Client: The target is a bacterial DUF433 domain-containing protein, with this sequence: MAPYVERNTQGTLVVAGSRVSVGSVVRAFWTGETPETICQAFPALSLEQVYGAIAYYLAHRPEVDAEIATYDTEVTRLREAARMRNADLRSRLTAAQPARP

The starting minibinder is: SEEKEFKLYKLLDAGVEELQDIIDAGASEKDVKEFVSNFLNQLRSEGYSDKEIKEIAKEFKRNQGNFLLDFILKELNQ

In silico complex, binder last:
């Protein structure tokens, strides 16, 4: 079976035995980071776990891509709500930019 | 409870991204503290205790290495 990846109780693909999502590892991989560099960014994971997550992604791209898209949609929704809560702060930052002659 | 914790991960992720945006827009230290205070109050209003936020933020920082979570942890220790 696939010992490097499992679904948690919420149905999210995670690196087995950790709370680190496969999507988080894949995003680092997309930026061109080596597995060794990724491992340093995720101290909860061994290098073997990082390679296993990448291998899983390469073998199951549609499944992992869909997972990442779902996560991104939710994060975007949460950011929109945060923008509304911080509208006054953002307005002050825009207004504080000095006028140029 | 696990559903609640997973939602907190997403909220922290969104909060960190938003914090980065205001820093990029020229936010001062006072602006950052205001943002983090507002963010923590929002999490509290959704039913997260300071202990829950601190535990998950430490784990999230360890998993992502993002220095912006230091601002959140610093404010929680105030």
């Amino acid at each position: 079976m696939a010992p490097y990846v499992e679904r948690n109780t919420q149905g999210t693909l995670v690196v087995a035995g950790s709370r680190v999502s496969v999507g988080s590892v894949v995003r680092a991989f997309w930026t061109g980071e080596t597995p060794e560099t990724i491992c340093q960014a995720f101290p909860a994971l061994s290098l073997e776990q990082v390679y296993g997550a990448i291998a899983y992604y390469l073998a199951h791209r549609p499944e992992v891509d869909a997972e990442i898209a779902t996560y991104d949609t939710e994060v975007t929704r949460l950011r929109e709500a945060a923008r509304m809560r911080n509208a006054d702060l953002r307005s002050r930052l825009t207004a504080a930019q000095p006028a140029r002659p | 409870s696990e559903e609640k914790e997973f939602k907190l991960y997403k909220l922290l992720d969104a909060g960190v991204e938003e914090l980065q945006d205001i820093i990029d827009a020229g936010a001062s230290e006072k602006d950052v503290k205001e943002f983090v205070s507002n963010f923590l109050n929002q999490l509290r209003s959704e039913g997260y205790s300071d202990k829950e936020i601190k535990e998950i933020a430490k784990e999230f920082k360890r998993n992502q290495g993002n220095f912006l979570l230091d601002f959140i942890l610093k404010e929680l220790n105030q």

Consultant: Every structure and binding outcome here is a computed prediction, and nothing is measured.

Client: Is the Asp13→Pro + Ala14→Thr + Asn38→Asp + Gln64→Lys variant predicted to strengthen or weaken binding?

Consultant: Predicted to weaken it greatly, with no reliable placement on the target. In the parent sequence, Asp13 hydrogen-bonds to target Tyr71, Ala14 nestles against target Leu78 and Arg79, and Asn38 hydrogen-bonds to target Asn86. Proline may distort the first helix, though any of the changes could contribute.

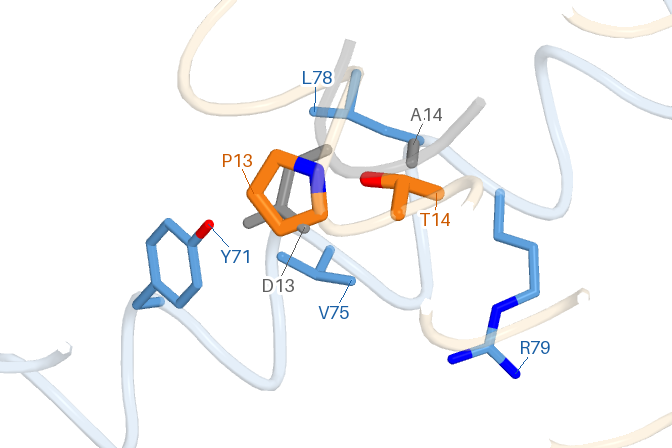
Ala14→Thr and Asp13→Pro beside Tyr71, Val75, Leu78 and Arg79, with old side chains gray, new ones orange and target residues blue. Dashes in these pictures mark polar contacts in a single prediction; a bond that most other predictions lack is treated as absent in the text.

Client: Any binding benefit from Lys10→Ile + Glu18→Gly?

Consultant: None. It's a severe predicted liability, and the complex becomes uncertain. Lys10 originally lies against target Tyr71 and Glu74, while Glu18 forms salt bridges with target Arg79, Arg83 and Arg90. Glycine cannot supply that charge and tends to loosen helices, which may explain the loss.

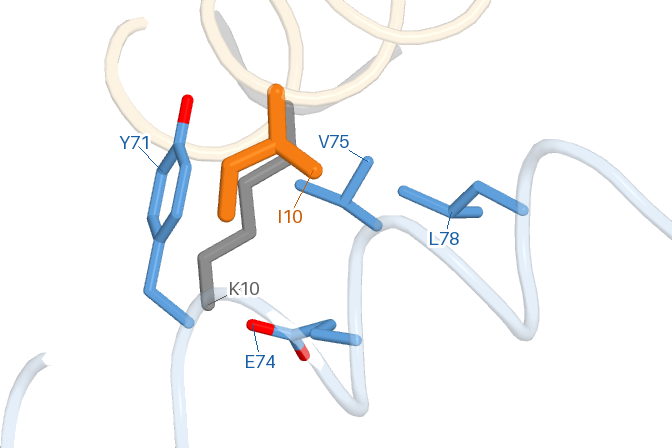
Lys10→Ile with target Tyr71, Glu74, Val75 and Leu78.

Client: Is binding diminished in the Ala25→Met + Gln42→Tyr variant?

Consultant: No; predicted binding is enhanced, and this becomes the parent sequence. Ala25 only grazes target Leu93, whereas the longer methionine rests on both Leu93 and Arg90. Tyr42 gives up glutamine's hydrogen bond to target Arg85 but still lies against it. Binder Asp21 also gains a salt bridge to Arg90. Extra nonpolar contact plausibly helps, though neither change is tested alone.

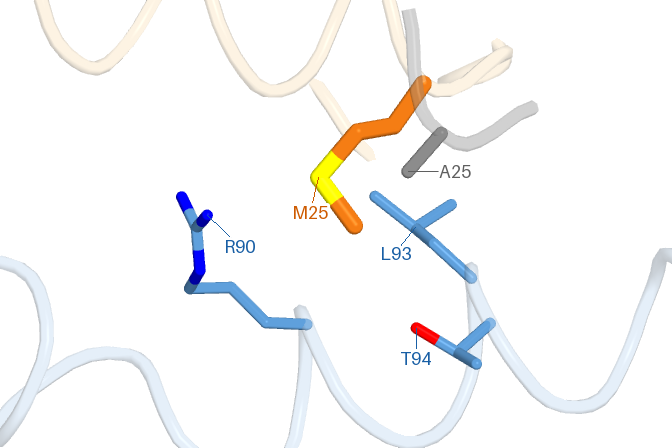
Ala25→Met with target Arg90, Leu93 and Thr94.

Client: Glu2→Gln + Glu3→Gln + Glu34→Phe: keep or toss, binding-wise?

Consultant: Either. Predicted binding is about the same, so the parent sequence stays. Gln2 touches target Thr9 without the old hydrogen bond, and Gln3 settles against target Gln10. Phe34 loses glutamate's salt bridge to target Arg92, suggesting that this pairing is dispensable or compensated for.

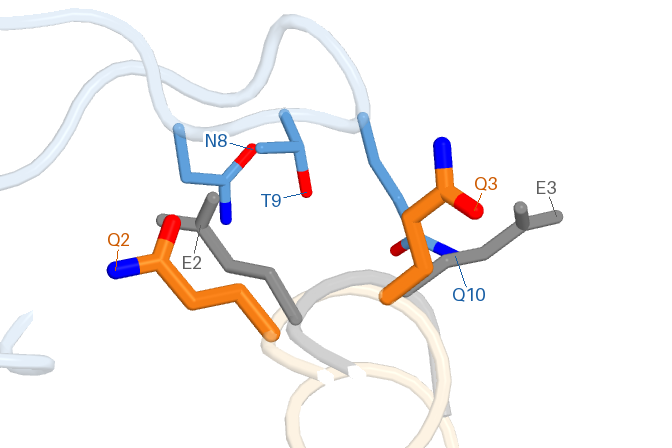
Glu2→Gln and Glu3→Gln near target Asn8, Thr9 and Gln10, with the old binder laid onto the new pose.

Client: Characterise the binding outcome of Glu18→Asp + Glu34→Lys + Glu59→Lys.

Consultant: Heavily impaired predicted binding, with no dependable docking. Glu34 and Glu59 pair with target Arg92 and Arg19 respectively, so lysines there probably turn attraction into repulsion. Asp18 keeps its charge but has less reach toward the target's arginine cluster.

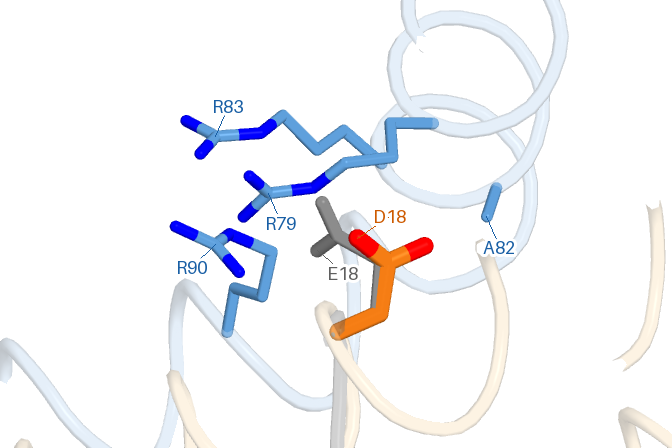
Glu18→Asp with target Arg79, Ala82, Arg83 and Arg90, the variant laid onto the earlier pose.

Client: Should Glu2→Asp + Tyr9→Leu + Asp13→Glu strengthen or weaken binding?

Consultant: Neither; predicted binding stays about the same, and the changes are dropped. Glu13 preserves the hydrogen bond to target Tyr71 and also reaches Val75. Asp2 loses the hydrogen bond to target Thr9, and Leu9 gives up tyrosine's faint contact with target Arg19 and Tyr71.

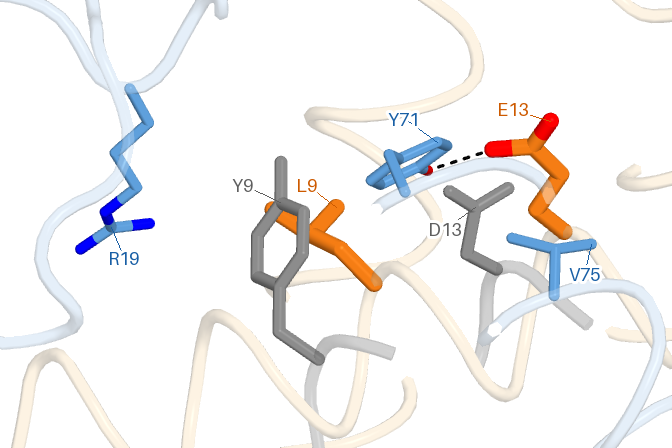
Asp13→Glu and Tyr9→Leu with target Arg19, Tyr71 and Val75.

Client: Does binding benefit from Glu18→Tyr + Asn38→Tyr + Phe39→Tyr?

Consultant: No, it's a major predicted liability, with no convincing bound arrangement. Asn38 and Phe39, in the second helix, only brush target Asn86 and Arg85. Tyr18 puts a bulky, neutral ring where glutamate pairs with arginines, so lost charge and crowding are both plausible causes.

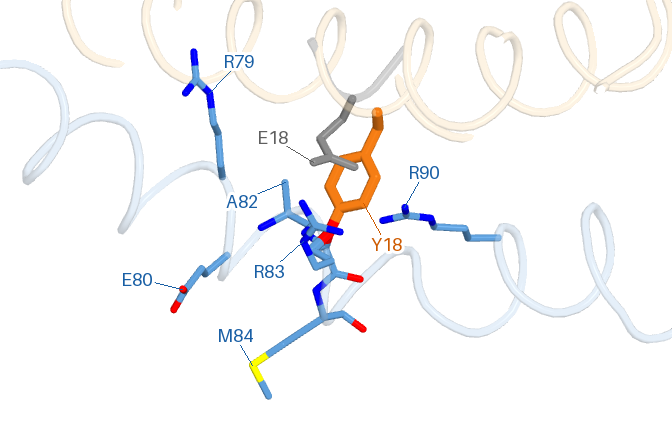
Glu18→Tyr with target Arg79, Ala82, Arg83 and Arg90.

Client: Is binding diminished with Glu18→Gln + Glu59→Arg + Gly65→Met?

Consultant: Yes, diminished in the prediction, and the placement is uncertain. Gln18 has glutamate's shape without its charge, and Arg59 would face the like-charged target Arg19. Met65 adds bulk to a loop that skims target Ala41 and Pro43. I suspect the lost salt bridges, but cannot separate the effects.

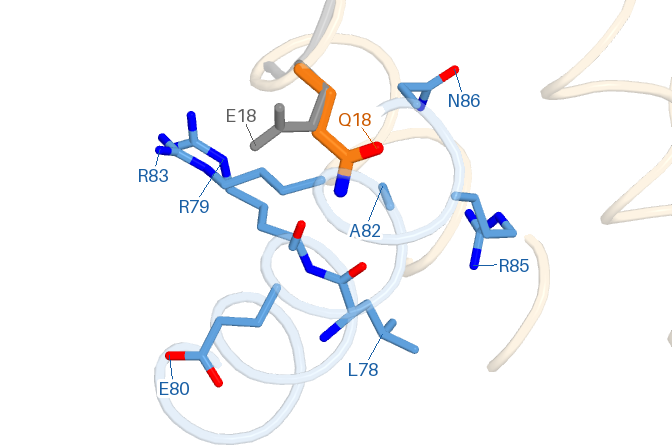
Glu18→Gln near target Arg79, Ala82 and Arg83, the variant laid onto the earlier pose.

Client: Keep or toss Tyr9→Met + Gly26→Asp?

Consultant: Either; modelled binding is essentially unaffected, so the parent sequence stands. Met9 grazes target Tyr71, much as tyrosine does. In the loop, Asp26 trades glycine's slight contact with target Leu93 for one with Gln97. Both positions seem peripheral.

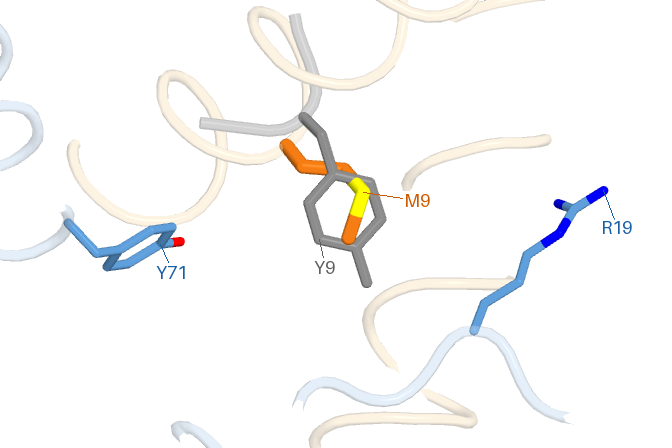
Tyr9→Met with target Arg19 and Tyr71.

Client: Characterise the outcome of Asp13→Leu + Met25→Leu + Gln64→Leu.

Consultant: Impaired predicted binding, without a trustworthy model of the complex. Leu13 cannot hydrogen-bond to target Tyr71, branched Leu25 may fit target Arg90 and Leu93 less well than methionine, and Leu64 replaces a glutamine resting on target Phe42. Greasier side chains alone don't seem to suffice.

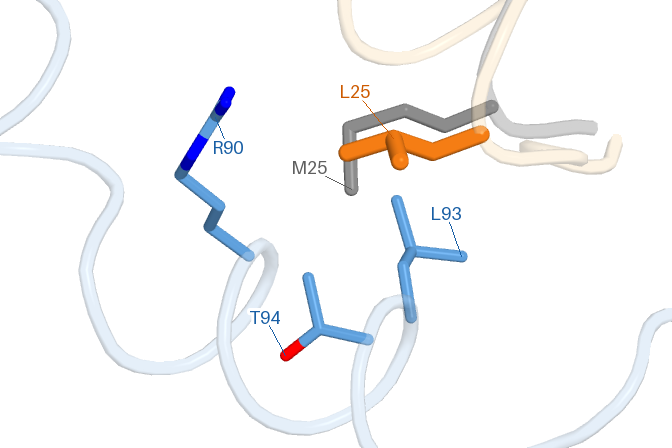
Met25→Leu with target Arg90, Leu93 and Thr94.

Client: Is Glu2→Arg + Lys10→Glu + Glu18→Asp predicted to strengthen or weaken binding?

Consultant: Neither; predicted binding holds roughly level, and the variant is not adopted. The binder shifts, however. Arg2 moves from target Thr9 to Arg19, and Glu10 from target Tyr71 to Val75. Asp18 keeps the salt bridge to target Arg90 but loses Arg79 and Arg83, while binder Ile22 and Met25 gain packing. Aspartate at 18 can therefore be tolerated, at least in this altered pose.

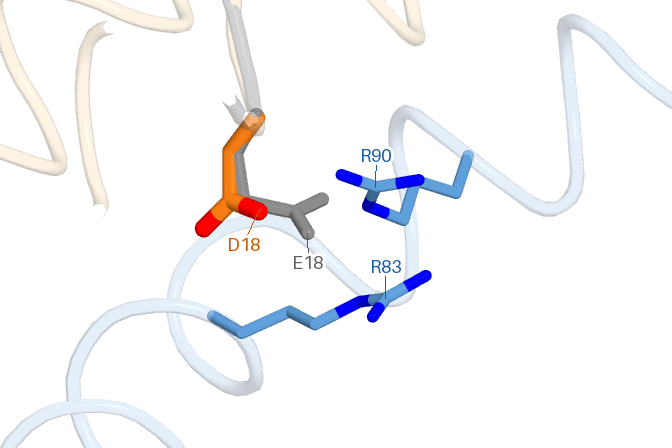
Glu18→Asp with target Arg83 and Arg90, the old binder laid onto the new pose.

Client: Any benefit from Lys10→Phe + Lys61→Leu + Asn63→Asp?

Consultant: None. It's a predicted liability, despite added packing: Phe10 extends from target Tyr71 to Glu74 and Leu78, and Leu61 finds target Pro43. But Asp63 brings a negative charge close to target Glu33, and binder Glu2 and Glu59 lose their packing on target Thr9 and Arg19. Repulsion may outweigh the gains.

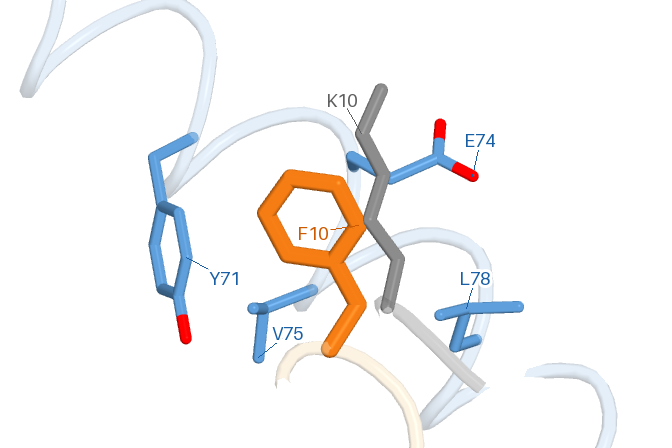
Lys10→Phe with target Tyr71, Glu74, Val75 and Leu78.

Client: Is binding diminished in the Asp13→Met + Glu17→Met variant?

Consultant: No, predicted binding is undiminished, though no better, so the parent sequence remains. Met13 exchanges the hydrogen bond to target Tyr71 for packing on Val75. Met17 still lies along target Arg79, without the salt bridge. Neither polar link appears essential, so Leu13's missing hydrogen bond probably doesn't explain the earlier loss by itself.

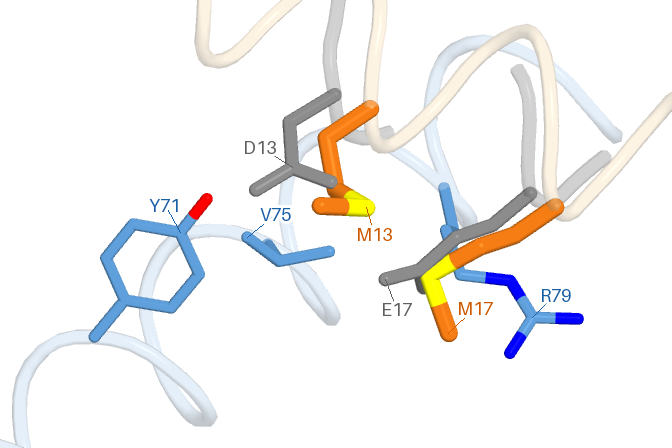
Glu17→Met and Asp13→Met with target Tyr71, Val75 and Arg79.

Client: Glu2→Gly + Glu3→Ala + Arg62→Glu: keep or toss?

Consultant: Keep; predicted binding improves, making this the parent sequence. Gly2 loses the hydrogen bond to target Thr9, while Ala3 and Glu62 make only light contact, as the old residues do. Elsewhere, binder Phe6 and Lys10 gain packing on target Tyr71 and Val75. Glu62 might suit this arginine-rich surface better, but its own contacts don't explain the gain.

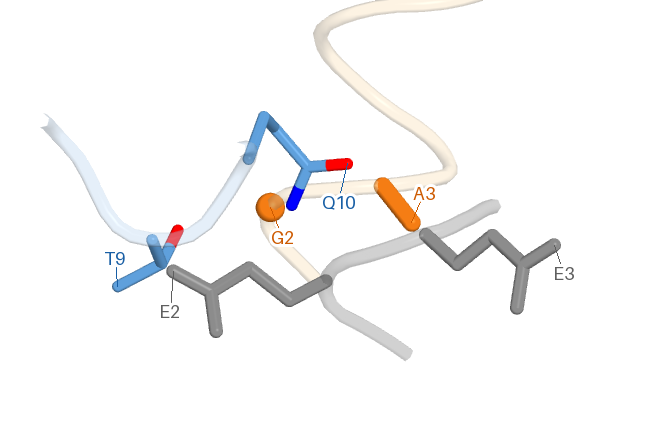
Glu2→Gly and Glu3→Ala with target Thr9 and Gln10.

Client: Characterise the binding outcome of Asp13→His + Asp21→Ser + Glu59→Ile.

Consultant: Improved predicted binding, and all are carried forward. His13 retains the hydrogen bond to target Tyr71 and the packing on Tyr71 and Val75. Binder Ser21 swaps salt bridges with target Arg83 and Arg90 for a hydrogen bond to Arg90. Ile59 lies against target Arg19 without a salt bridge, so the earlier lysine and arginine may suffer more from repulsion than from the missing acid. Binder Asn63 gains hydrogen bonds to target Ser24 and the Arg19 backbone, a possible source of the improvement.

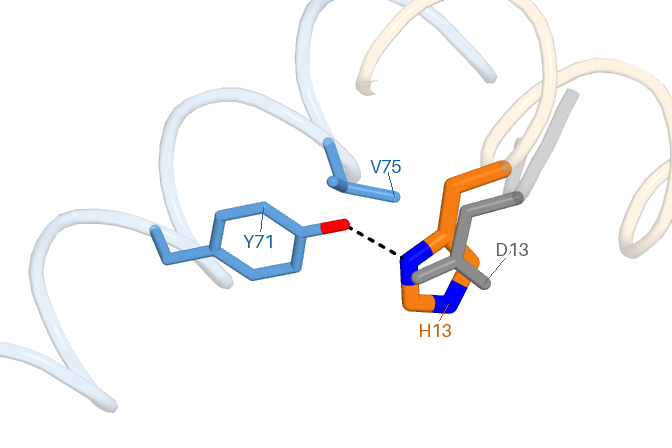
Asp13→His with target Tyr71 and Val75.

Client: Would Phe39→His + Glu52→Gln + Ile56→Gln strengthen or weaken binding?

Consultant: It's predicted to strengthen it, and the parent sequence takes these changes. His39 and Gln56 begin to brush the target, at Ala82 and Arg85 and at Gln10 respectively, while Gln52 stays clear. The effect may be indirect, since binder Ser21 and Asn38 gain hydrogen bonds to target Arg83 and Asn86.

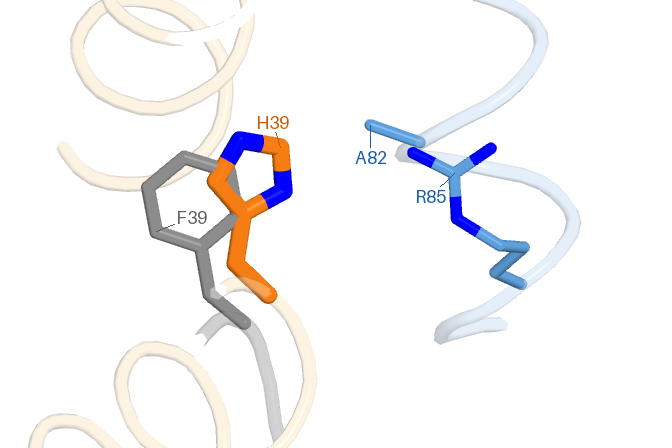
Phe39→His with target Ala82 and Arg85.

Client: Any binding benefit from Lys10→Pro + Asn63→Asp?

Consultant: None; the pair is a predicted liability. Pro10 keeps target Tyr71 and gains Leu78, but loses Glu74 and Val75 and may strain the helix. Asp63 still hydrogen-bonds to target Ser21 and Ser24 but loses the Arg19 backbone, plausibly because it lacks asparagine's amide donor. Both variants with Asp63 fare worse, although both also replace Lys10.

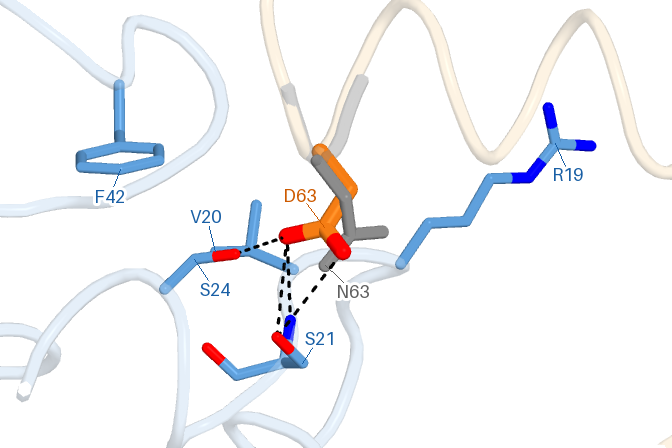
Asn63→Asp with target Arg19, Val20, Ser21, Ser24 and Phe42.

Client: Is binding diminished with Phe6→Met + Leu11→Glu + Ile22→Leu + Lys58→Glu?

Consultant: No; it is enhanced in the prediction, and these changes stay. Leu22 keeps target Leu93 and trades Leu89 for Arg90. Glu11 packs against target Leu78 as leucine does, and Glu58 edges toward target Arg19. Met6 loses phenylalanine's packing on target Gln10 and Tyr71, but binder Lys7 and Glu18 gain contact with target Leu78 and Ala82. Closer seating of the first helix and added negative charge may both help.

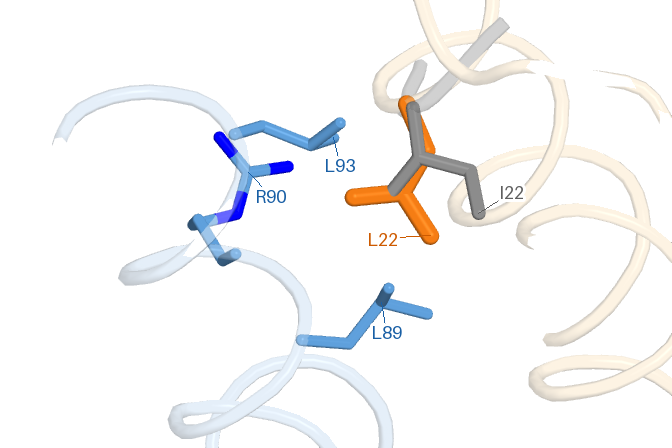
Ile22→Leu with target Leu89, Arg90 and Leu93.

Client: Which design is best overall?

Consultant: That last variant, predicted to bind far better than the start, with a confidently modelled interface. Its sequence is: SGAKEMKLYKELHAGVEELQSLIDMGASEKDVKEFVSNHLNYLRSEGYSDKQIKEQAEIFKENQGNFLLDFILKELNQ

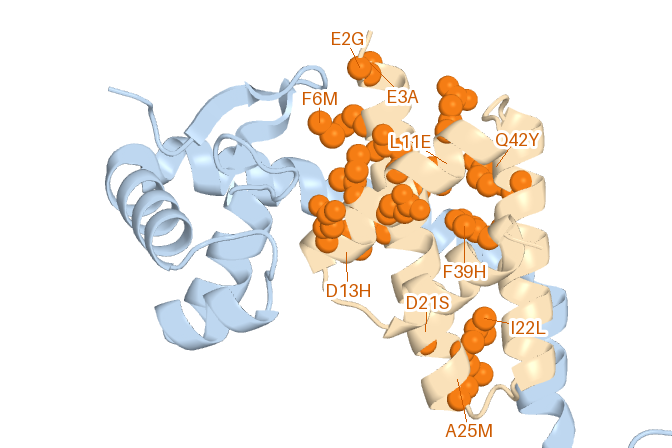
The final complex, target pale blue and binder pale orange, with side chains that differ from the start as orange spheres.

Client: What does this target want from a binder?

Consultant: The predictions favor a first helix lying along the target from Tyr71 to Leu93, with binder Glu18 pairing with Arg79, Arg83 and Arg90. On one side of it, Lys10 and His13 cover target Tyr71 and Val75, and small Ala14 fits against Leu78 and Arg79. On the other, nonpolar Leu22 and Met25 cover target Arg90 and Leu93.

From the second helix, they favor Phe35 and the amide of Asn38 at target Asn86, with Tyr42 against Arg85. From the third, Ile59 packs on target Arg19, Glu62 forms a salt bridge with it, and the neutral amide of Asn63 hydrogen-bonds to target Ser21, Ser24 and the Arg19 backbone. Binder positions 2, 9, 17 and 26 seem tolerant.

The predictions argue against removing the acid at 18, placing positive charges at 34 or 59, putting aspartate at 63, and introducing proline into the first helix. Because every variant combines changes, these preferences are inferences from the overall pattern.